The starting design was an antibody Fv of 223 residues, set against a largely helical face of a glycosyltransferase family 2 protein from Clostridia.

Target sequence: MEYVISIIIPVYNAASCILKAFKSLEAQTIGFENLKIIAVDDCSIDNSYEIIQKYAELYNNVVVMQTKENTKSASAPRNLALSKVDTKYIMFLDSDDYYEPDACKQLYEAIEKNDVDIVTGYYREISSDDFSIINERAPSCQLSDKRKEYHFPQDYGIMHEVRQIFWCKIYKT

Starting design: VH: QVQLQESGPGLVAPSQSLSITCTVSGFSLRPAYINWVRQPPGKGLEWLGMIILDIITSYNSALKSRLSISKDNSKSQVFLKMNSLHTDDTARYYCAREQALSLLYWGQGTTVTVSS VL: DIVLTQSPASLSASVGETVTITCRASGNVERLVAWYQQKQGKSPQLLVYYASYLADGVPSRFSGSGSGTQYSLKINSLQPDDFGSYYCQHHDFLLNTFGGGTKLEIK

Structure prediction before any mutation:
């Protein structure tokens, strides 16, 4: 069974919203079965861990992990999930967010066609003036000196130029 | 072929309880998201509630105290129970399978009349 | 809880005309809006999901649009078979709500 994209979902106290994220992955036009879903619970105190465990019992493409203690950020759960990635591409999905039905397919086709390391479905190219605005985000977003970003003309949301987020992006591993 | 079929009592007296069964075929019930919707005569659609996985139910807030949704995966059946019936609960009752946060597959519905 | 207000409540139009039905949400519903058609005596049928995606088998003369709190269903080149009622719906993880409906009558 070969998956196309690993979807990394950090989970903390997301019992009220995590199934919305999962439902959106089930609706992906690339095919749910082509996604490897890695959900990492960061020691939630609500029913989040039970919910993602029950979900994983239904589907062999869903992997559930748990950090040893709450880490107060999404970085540690994301890093733990990377140990289970065996796909060419990764995407990050926040547990309180969702993908539109074509998101994975369009990003996958764009990254395959354009020979780039990162594709975003939202972010317009930042001018040279704006590089100073994303300095704290740039280290986490930049992969090489030859990094290229492709932005869909469709706007999934309005982003402030000083706020960079990883949602709706695909990364070459 | 995806199918859902509602079966209910037809006529029920006020203050009694309503029980409706949704029997599904053409898909596995366990992973499915089943919603209940009703439509009073000549009126619009009203969502009643849903069941997700074996452990999550959610209900219309105005009706929550009177509703219970459960399922039996081995029988491919979902159950709606409504207590303390009023004549205003007269409606056609539907079960529907959710896909992509929308109700893609509907049963034909069953009419329940609440009358003395 | 989100409240959806549809307008108009009823509408008469001729075959070949273009009509637009609107759905206003009481808060931002993040494009999680679906549209349904219900013909007399039949179950509802999905037309549009995620605000703008056509369900399989729905003619391209139907289109959905919108963002935030305002959404629309447009029917181009109205056909006799388009007669019926139309409902918008907001669905998130735990809650569903329907608009009040729009009855479309063909002149």
């Amino acid at each position: 069974m070969e998956y196309v994209i690993s979807i990394i979902i950090p989970v903390y106290n997301a019992a009220s919203c995590i199934l919305k994220a999962f439902k959106s992955l089930e609706a992906q036009t690339i095919g749910f079965e082509n996604l490897k879903i890695i959900a990492v619970d960061d020691c939630s105190i609500d029913n989040s861990y039970e919910i993602i465990q029950k979900y994983a019992e239904l589907y062999n493409n869903v992997v559930v992990m748990q950090t040893k203690e709450n880490t107060k950020s999404a970085s540690a759960p994301r890093n733990l999930a990377l140990s289970k990635v065996d796909t060419k591409y990764i995407m990050f999905l926040d547990s309180d967010d969702y993908y539109e039905p074509d998101a994975c397919k369009q990003l996958y086709e764009a990254i395959e066609k354009n020979d780039v390391d990162i594709v975003t479905g939202y972010y317009r190219e930042i001018s040279s003036d704006d590089f100073s605005i994303i300095n704290e985000r740039a280290p986490s977003c930049q992969l090489s000196d030859k990094r290229k970003e492709y932005h869909f003309p469709q706007d999934y949301g309005i982003m402030h130029e000083v706020r960079q987020i990883f949602w709706c992006k695909i990364y070459k591993t | 072929q995806v199918q859902l079929q509602e079966s209910g009592p037809g006529l029920v007296a006020p203050s009694q309880s309503l029980s409706i069964t949704c029997t599904v075929s053409g898909f596995s019930l366990r992973p499915a998201y089943i919603n209940w919707v009703r439509q009073p005569p000549g009126k619009g659609l009203e969502w009643l509630g849903m069941i997700i996985l074996d452990i999550i139910t959610s209900y219309n807030s105005a009706l929550k105290s009177r509703l219970s949704i459960s399922k039996d995966n081995s029988k491919s059946q979902v159950f709606l129970k409504m207590n303390s019936l009023h004549t205003d609960d007269t409606a056609r009752y539907y079960c529907a399978r959710e896909q992509a946060l929308s109700l893609l597959y509907w049963g034909q519905g069953t009419t329940v009349t609440v009358s003395s | 809880d989100i409240v959806l207000t549809q307008s108009p409540a009823s509408l008469s139009a001729s075959v070949g005309e273009t009509v637009t039905i609107t759905c206003r949400a009481s808060g931002n519903v993040e494009r999680l809006v679906a549209w349904y058609q219900q013909k007399q005596g039949k179950s509802p049928q999905l037309l549009v999901y995620y605000a703008s995606y056509l369900a399989d088998g729905v003619p391209s003369r139907f289109s959905g649009s919108g963002s935030g709190t305002q959404y629309s269903l447009k029917i181009n080149s109205l056909q006799p078979d388009d007669f019926g009622s139309y409902y918008c719906q907001h669905h998130d993880f735990l809650l569903n709500t329907f608009g009040g409906g729009t009855k479309l009558e063909i002149k």

All structures and binding outcomes here are computed predictions, with no experiments behind them. Numbering is sequential along each chain. Antibody residues carry a VH or VL label, and all others belong to the target.

The VH loops covered the target's L19, Y55 and L58, while VH Y33 hydrogen-bonded to E26 and VH E98 formed a salt bridge with K23. Alongside, VL Y49, VL Y50 and VL Y53 gathered around the target's loop residue P101, and VL E30 paired with K20.

## Step 1: VH L53->F

With VH L53->F, predicted binding was essentially unaffected. The ring met the same L19, Y55 and L58 as the CDR-H2 leucine had, suggesting that this patch accepts either hydrophobic shape. The pose shifted, moving VL Y53's hydrogen bond from E100 to D102. The starting design remained the current lead.

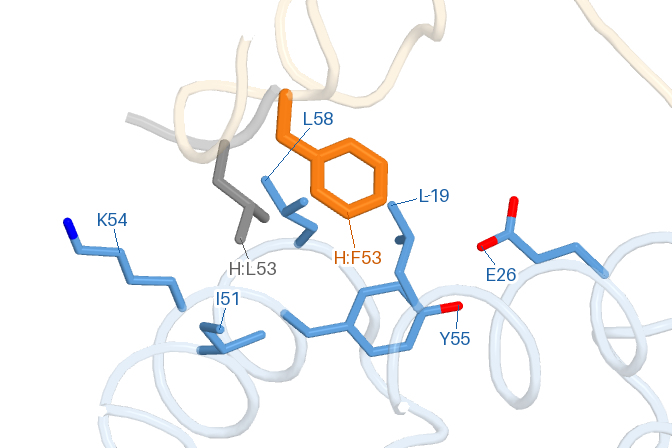
VH L53->F, with the old side chain gray, the new one orange, and target residues including L19, Y55 and L58 blue. Throughout, dashed lines are the polar contacts of just the one model drawn; only those that persist from model to model count as bonds in the text.

## Step 2: VH L101->N

After VH L101->N, the modelled complex held about as well as before. The CDR-H3 asparagine stayed against K23 and added a hydrogen bond to it, but the pose moved and VL Y53 lost its bond to E100. These changes may have cancelled out, and the leucine stayed.

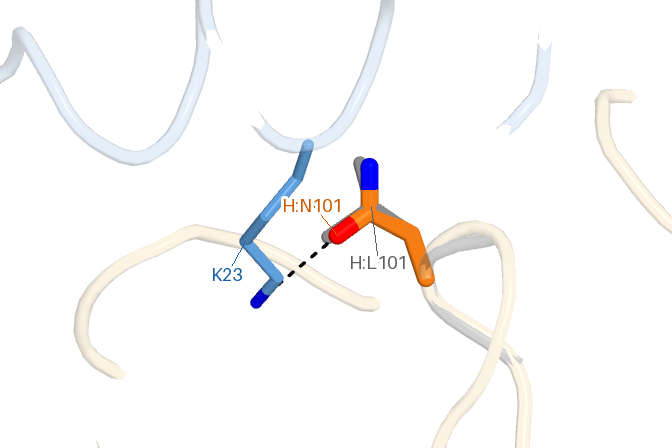
VH L101->N beside target K23, with the old binder overlaid on the new pose.

## Step 3: VH R30->K

For predicted binding, VH R30->K was neither a gain nor a loss. Both long, positive side chains rested against L58 from CDR-H1, so arginine's particular tip seemed unimportant. VL L32 slipped away from Y98, and the mutation was not kept.

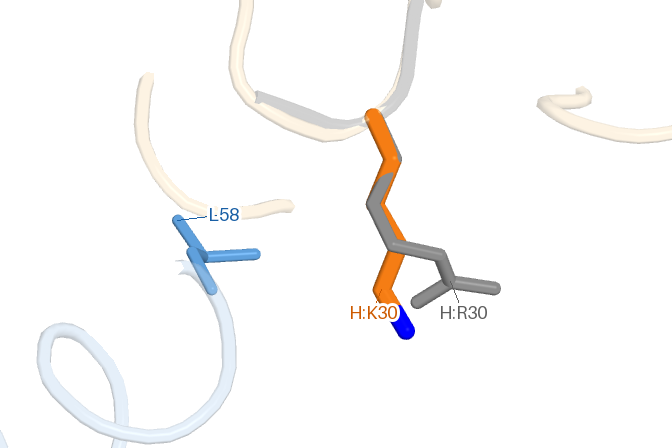
VH R30->K beside target L58, with the old binder overlaid on the new pose.

## Step 4: VL Y49->W

VL Y49->W was predicted to favour the interaction and became the current lead. This framework position still lay against P101, where a broader aromatic face may better suit the proline ring.

The pose also shifted, bringing VH I56 to L19 and VH L101 to A27. VL E30 traded its K20 salt bridge for a hydrogen bond to Y98, VL L32 eased off Y98, and VL Y53 released E100. The benefit may have come from this wider resettling.

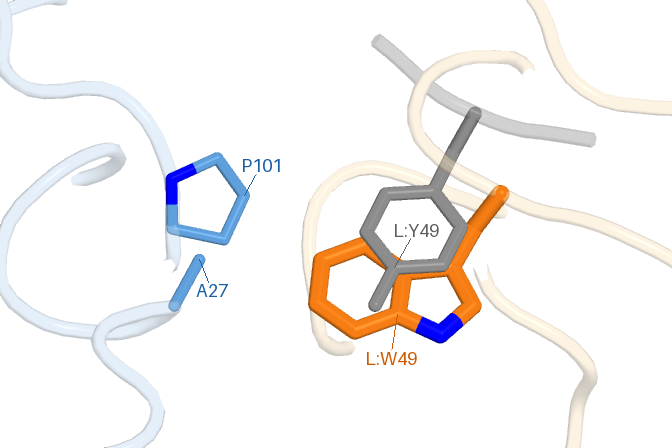
VL Y49->W with target A27 and P101.

## Step 5: VL L32->S

Owing to VL L32->S, the modelled complex weakened. The CDR-L1 leucine had only grazed Y98, and serine made no lasting contact. However, VL F93 lost its hold on K23 and Y98, hinting that leucine helped position that ring. The salt bridge from VL E30 to K20 returned but did not compensate.

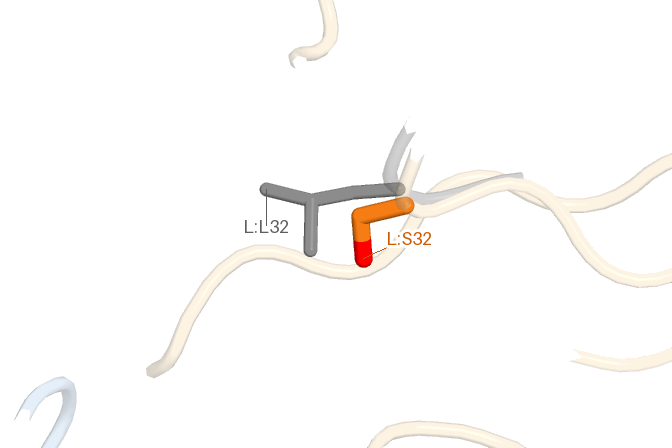
VL L32->S, with the old binder overlaid on the new pose.

## Step 6: VL L32->A

In predicted binding, VL L32->A fell behind the current lead. Alanine also lacked a steady contact, and again VL F93 left Y98 while VL E30 regained K20. With a polar and a nonpolar replacement both faring worse, lost bulk was the likely cause. Leucine was retained.

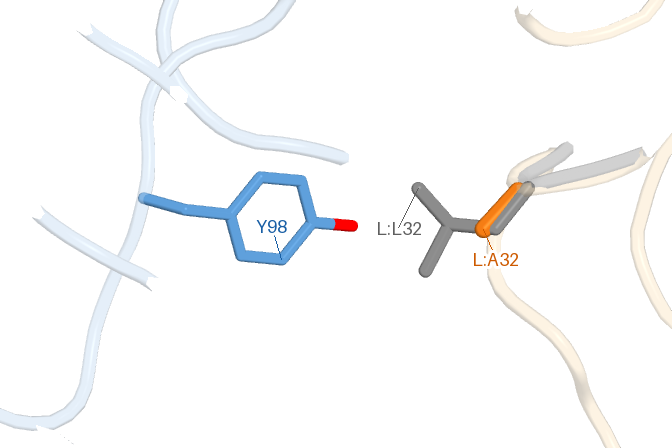
VL L32->A near target Y98.

## Step 7: VL W49->K

Under VL W49->K, the predicted interaction was strongly disfavoured. Lysine gave up the P101 contact and found no stable partner, while the pose shifted and VL Y50 came off E100. A flexible, charged chain apparently could not replace a flat ring against proline, so tryptophan stayed.

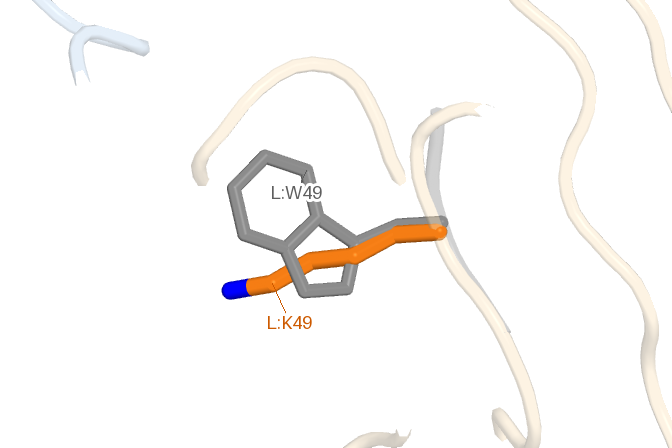
VL W49->K, with the old binder overlaid on the new pose.

## Step 8: VL N28->I

VL N28->I left the computed strength of the complex about the same. The CDR-L1 asparagine had no consistent partner, whereas isoleucine reached the hydrophobic F131 and V162. The contacts do not explain why this brought no benefit, and the mutation was set aside.

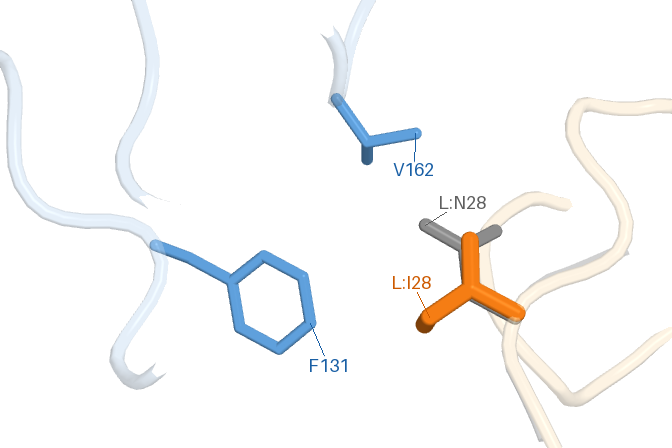
VL N28->I with target F131 and V162, the old binder overlaid on the new pose.

## Step 9: VL Y50->Q

VL Y50->Q was a large setback for predicted binding. The CDR-L2 tyrosine had lain across E100 and P101, but glutamine touched only P101. A new contact between VH A100 and A27 did not make up the difference, suggesting that this target loop needed the ring's broad surface.

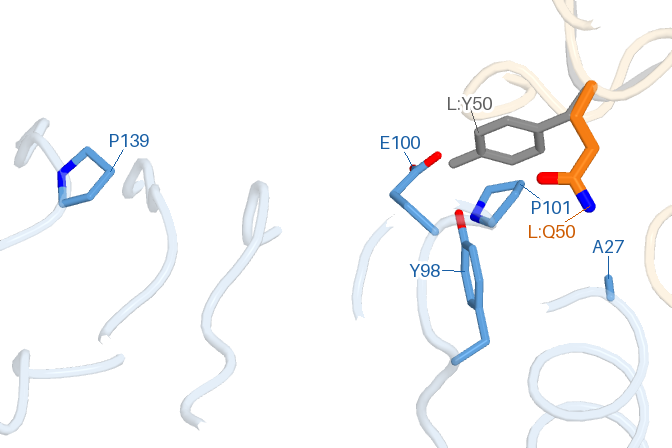
VL Y50->Q among target residues including Y98, E100 and P101.

## Step 10: VH P31->R

With VH P31->R, the modelled interaction was favoured, and the mutation joined VL W49 in the current lead. Proline had simply leaned on L58. Arginine reached from CDR-H1 to hydrogen-bond with the L58 backbone and lie against Y59, so its length and donor groups plausibly helped.

Elsewhere, VH I55 picked up L19 and I51, and VL H91 met K23, while VH L101 left K23 and VL Y53 left P101.

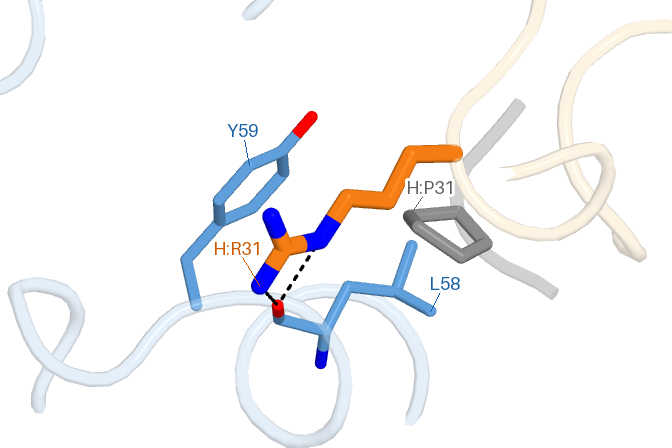
VH P31->R with target L58 and Y59.

## Step 11: VH Y33->W

VH Y33->W weakened the predicted complex. The CDR-H1 tyrosine had touched K23 and E26 and hydrogen-bonded to the latter, but tryptophan kept only K23. The pose shifted, perhaps to fit the larger ring. Some earlier contacts returned, including VL E30's salt bridge, but VL F93 lost K23 and VL E30 lost its bond to Y98.

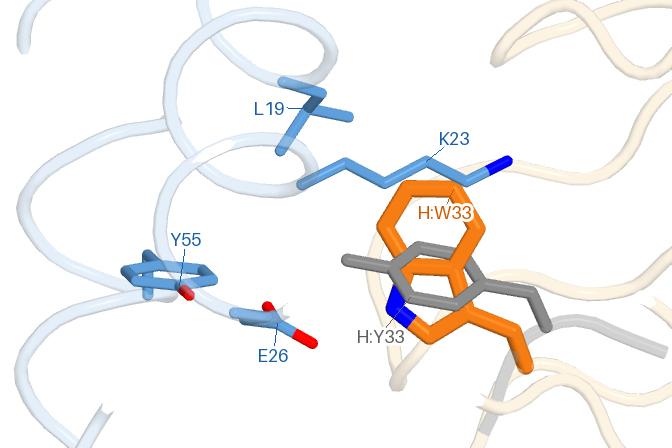
VH Y33->W with target L19, K23, E26 and Y55.

## Step 12: VH Y33->E

In computed binding, VH Y33->E fell far below the current lead. Glutamate formed a salt bridge with K23 but lost E26, whose negative charge may have repelled it. The pose moved and contacts reshuffled, with VH I55 leaving L19 and VL H91 leaving K23. An attractive charge pair can cost more than it brings.

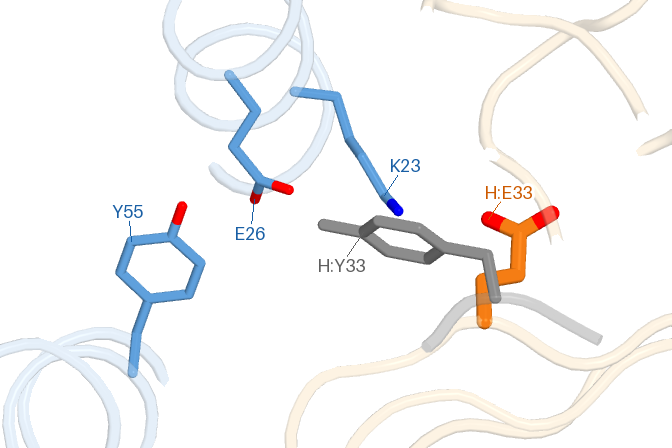
VH Y33->E with target K23, E26 and Y55.

## Step 13: VL Y53->H

Under VL Y53->H, the predicted interaction was little changed. By now this CDR-L2 tyrosine rested on D102 and hydrogen-bonded to it. Histidine kept the bond without the packing, and VL W49 gained contact with T29. A smaller polar ring seemed sufficient, but the current lead kept tyrosine.

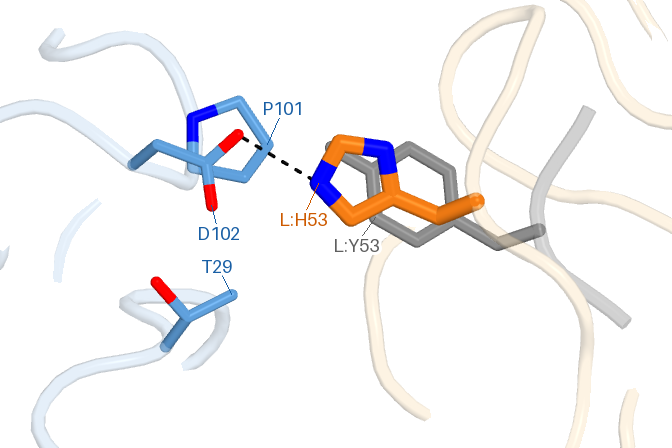
VL Y53->H with target T29, P101 and D102.

## Step 14: VH R31->L

Owing to VH R31->L, the modelled complex lost strength. Leucine touched L58 and Y59, but its side chain could not hydrogen-bond to the L58 backbone, and VL H91 lost K23. This suggested that arginine, which stayed, offered more than surface coverage.

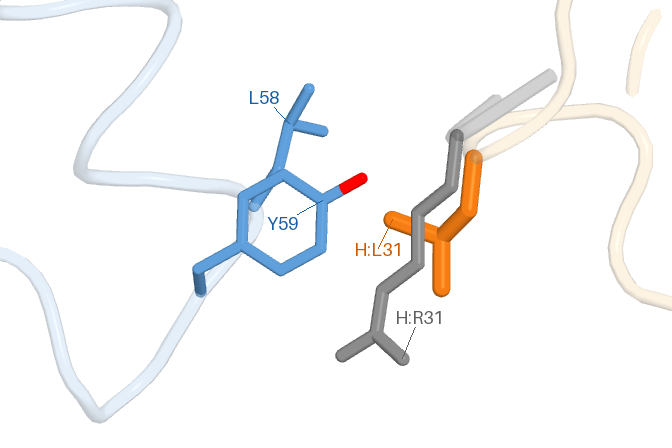
VH R31->L with target L58 and Y59.

## Step 15: VH I56->E

For predicted binding, VH I56->E improved on the current lead and was carried forward. Like isoleucine, the CDR-H2 glutamate sat against L19, and it formed no salt bridge. VH I55 gained Y55 and VL L94 gained L19, so the benefit may have been indirect, since glutamate's own contact does not explain it.

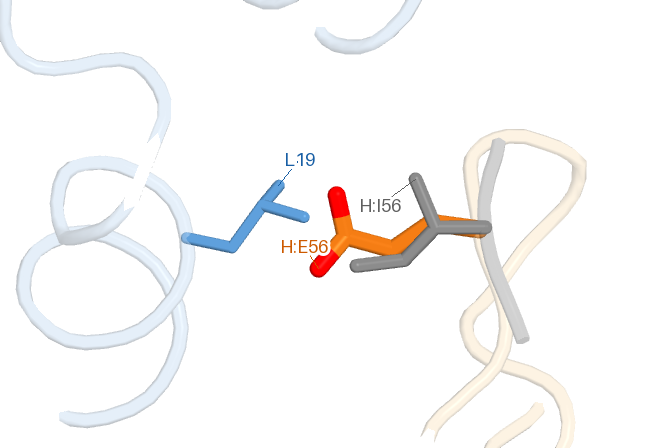
VH I56->E beside target L19.

## Step 16: VH Y33->L

With VH Y33->L, the computed interaction was heavily disfavoured. Leucine kept K23 but lost E26, having no hydroxyl to offer the carboxylate. VL F93 also stopped resting against K23, and VL L94 left L19. Hydrophobic bulk alone seemed inadequate here, and tyrosine stayed.

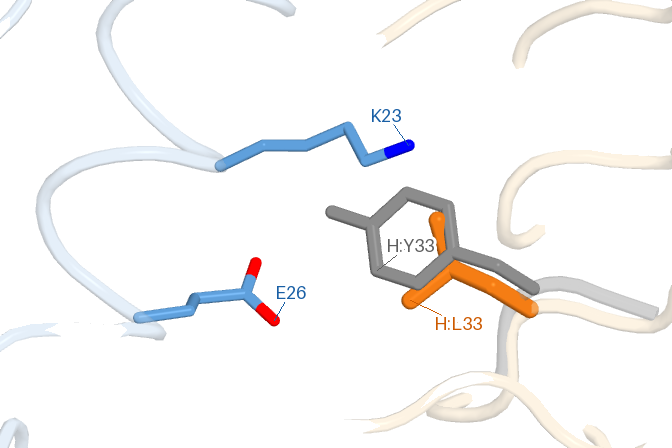
VH Y33->L with target K23 and E26.

## The final design

The best design came from step 15 and combined VL Y49->W + VH P31->R + VH I56->E. It was predicted to bind far better than the start, with a confidently modelled interface.

Final design: VH: QVQLQESGPGLVAPSQSLSITCTVSGFSLRRAYINWVRQPPGKGLEWLGMIILDIETSYNSALKSRLSISKDNSKSQVFLKMNSLHTDDTARYYCAREQALSLLYWGQGTTVTVSS VL: DIVLTQSPASLSASVGETVTITCRASGNVERLVAWYQQKQGKSPQLLVWYASYLADGVPSRFSGSGSGTQYSLKINSLQPDDFGSYYCQHHDFLLNTFGGGTKLEIK

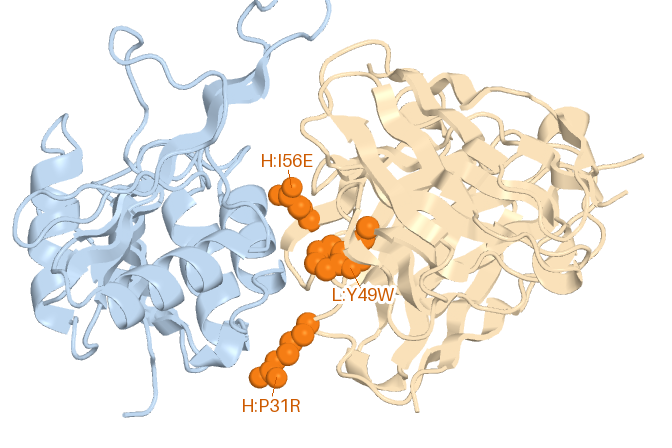
The final complex, with the target pale blue, the binder pale orange, and the side chains from VL Y49->W + VH P31->R + VH I56->E as orange spheres.

## What this target wants

The predictions favour tyrosine at VH 33, where it lies against K23 and hydrogen-bonds to E26. Every replacement tried lost E26 and did worse. VH E98, VL H91 and VL F93 complete the surroundings of K23, though none was mutated. At the P101 loop, aromatic faces are preferred: tryptophan at VL 49 and tyrosine at VL 50.

Near L58 and Y59, the models favour arginine at VH 31, probably for its bond to the backbone. Hydrophobic residues at VH 53 and VH 55 cover the patch around Y55, yet glutamate beats isoleucine at neighbouring VH 56. There is some freedom at VH 30, VH 53, VH 101, VL 28 and VL 53, each of which tolerated the one substitution tried.

The predictions argue against shrinking VL L32, swapping the rings at VL 49 and VL 50 for flexible polar chains, or giving up the hydrogen bonds to E26 and the L58 backbone. New salt bridges to K20 or K23 did not rescue designs that had lost those hydrogen bonds or the packing around VL F93.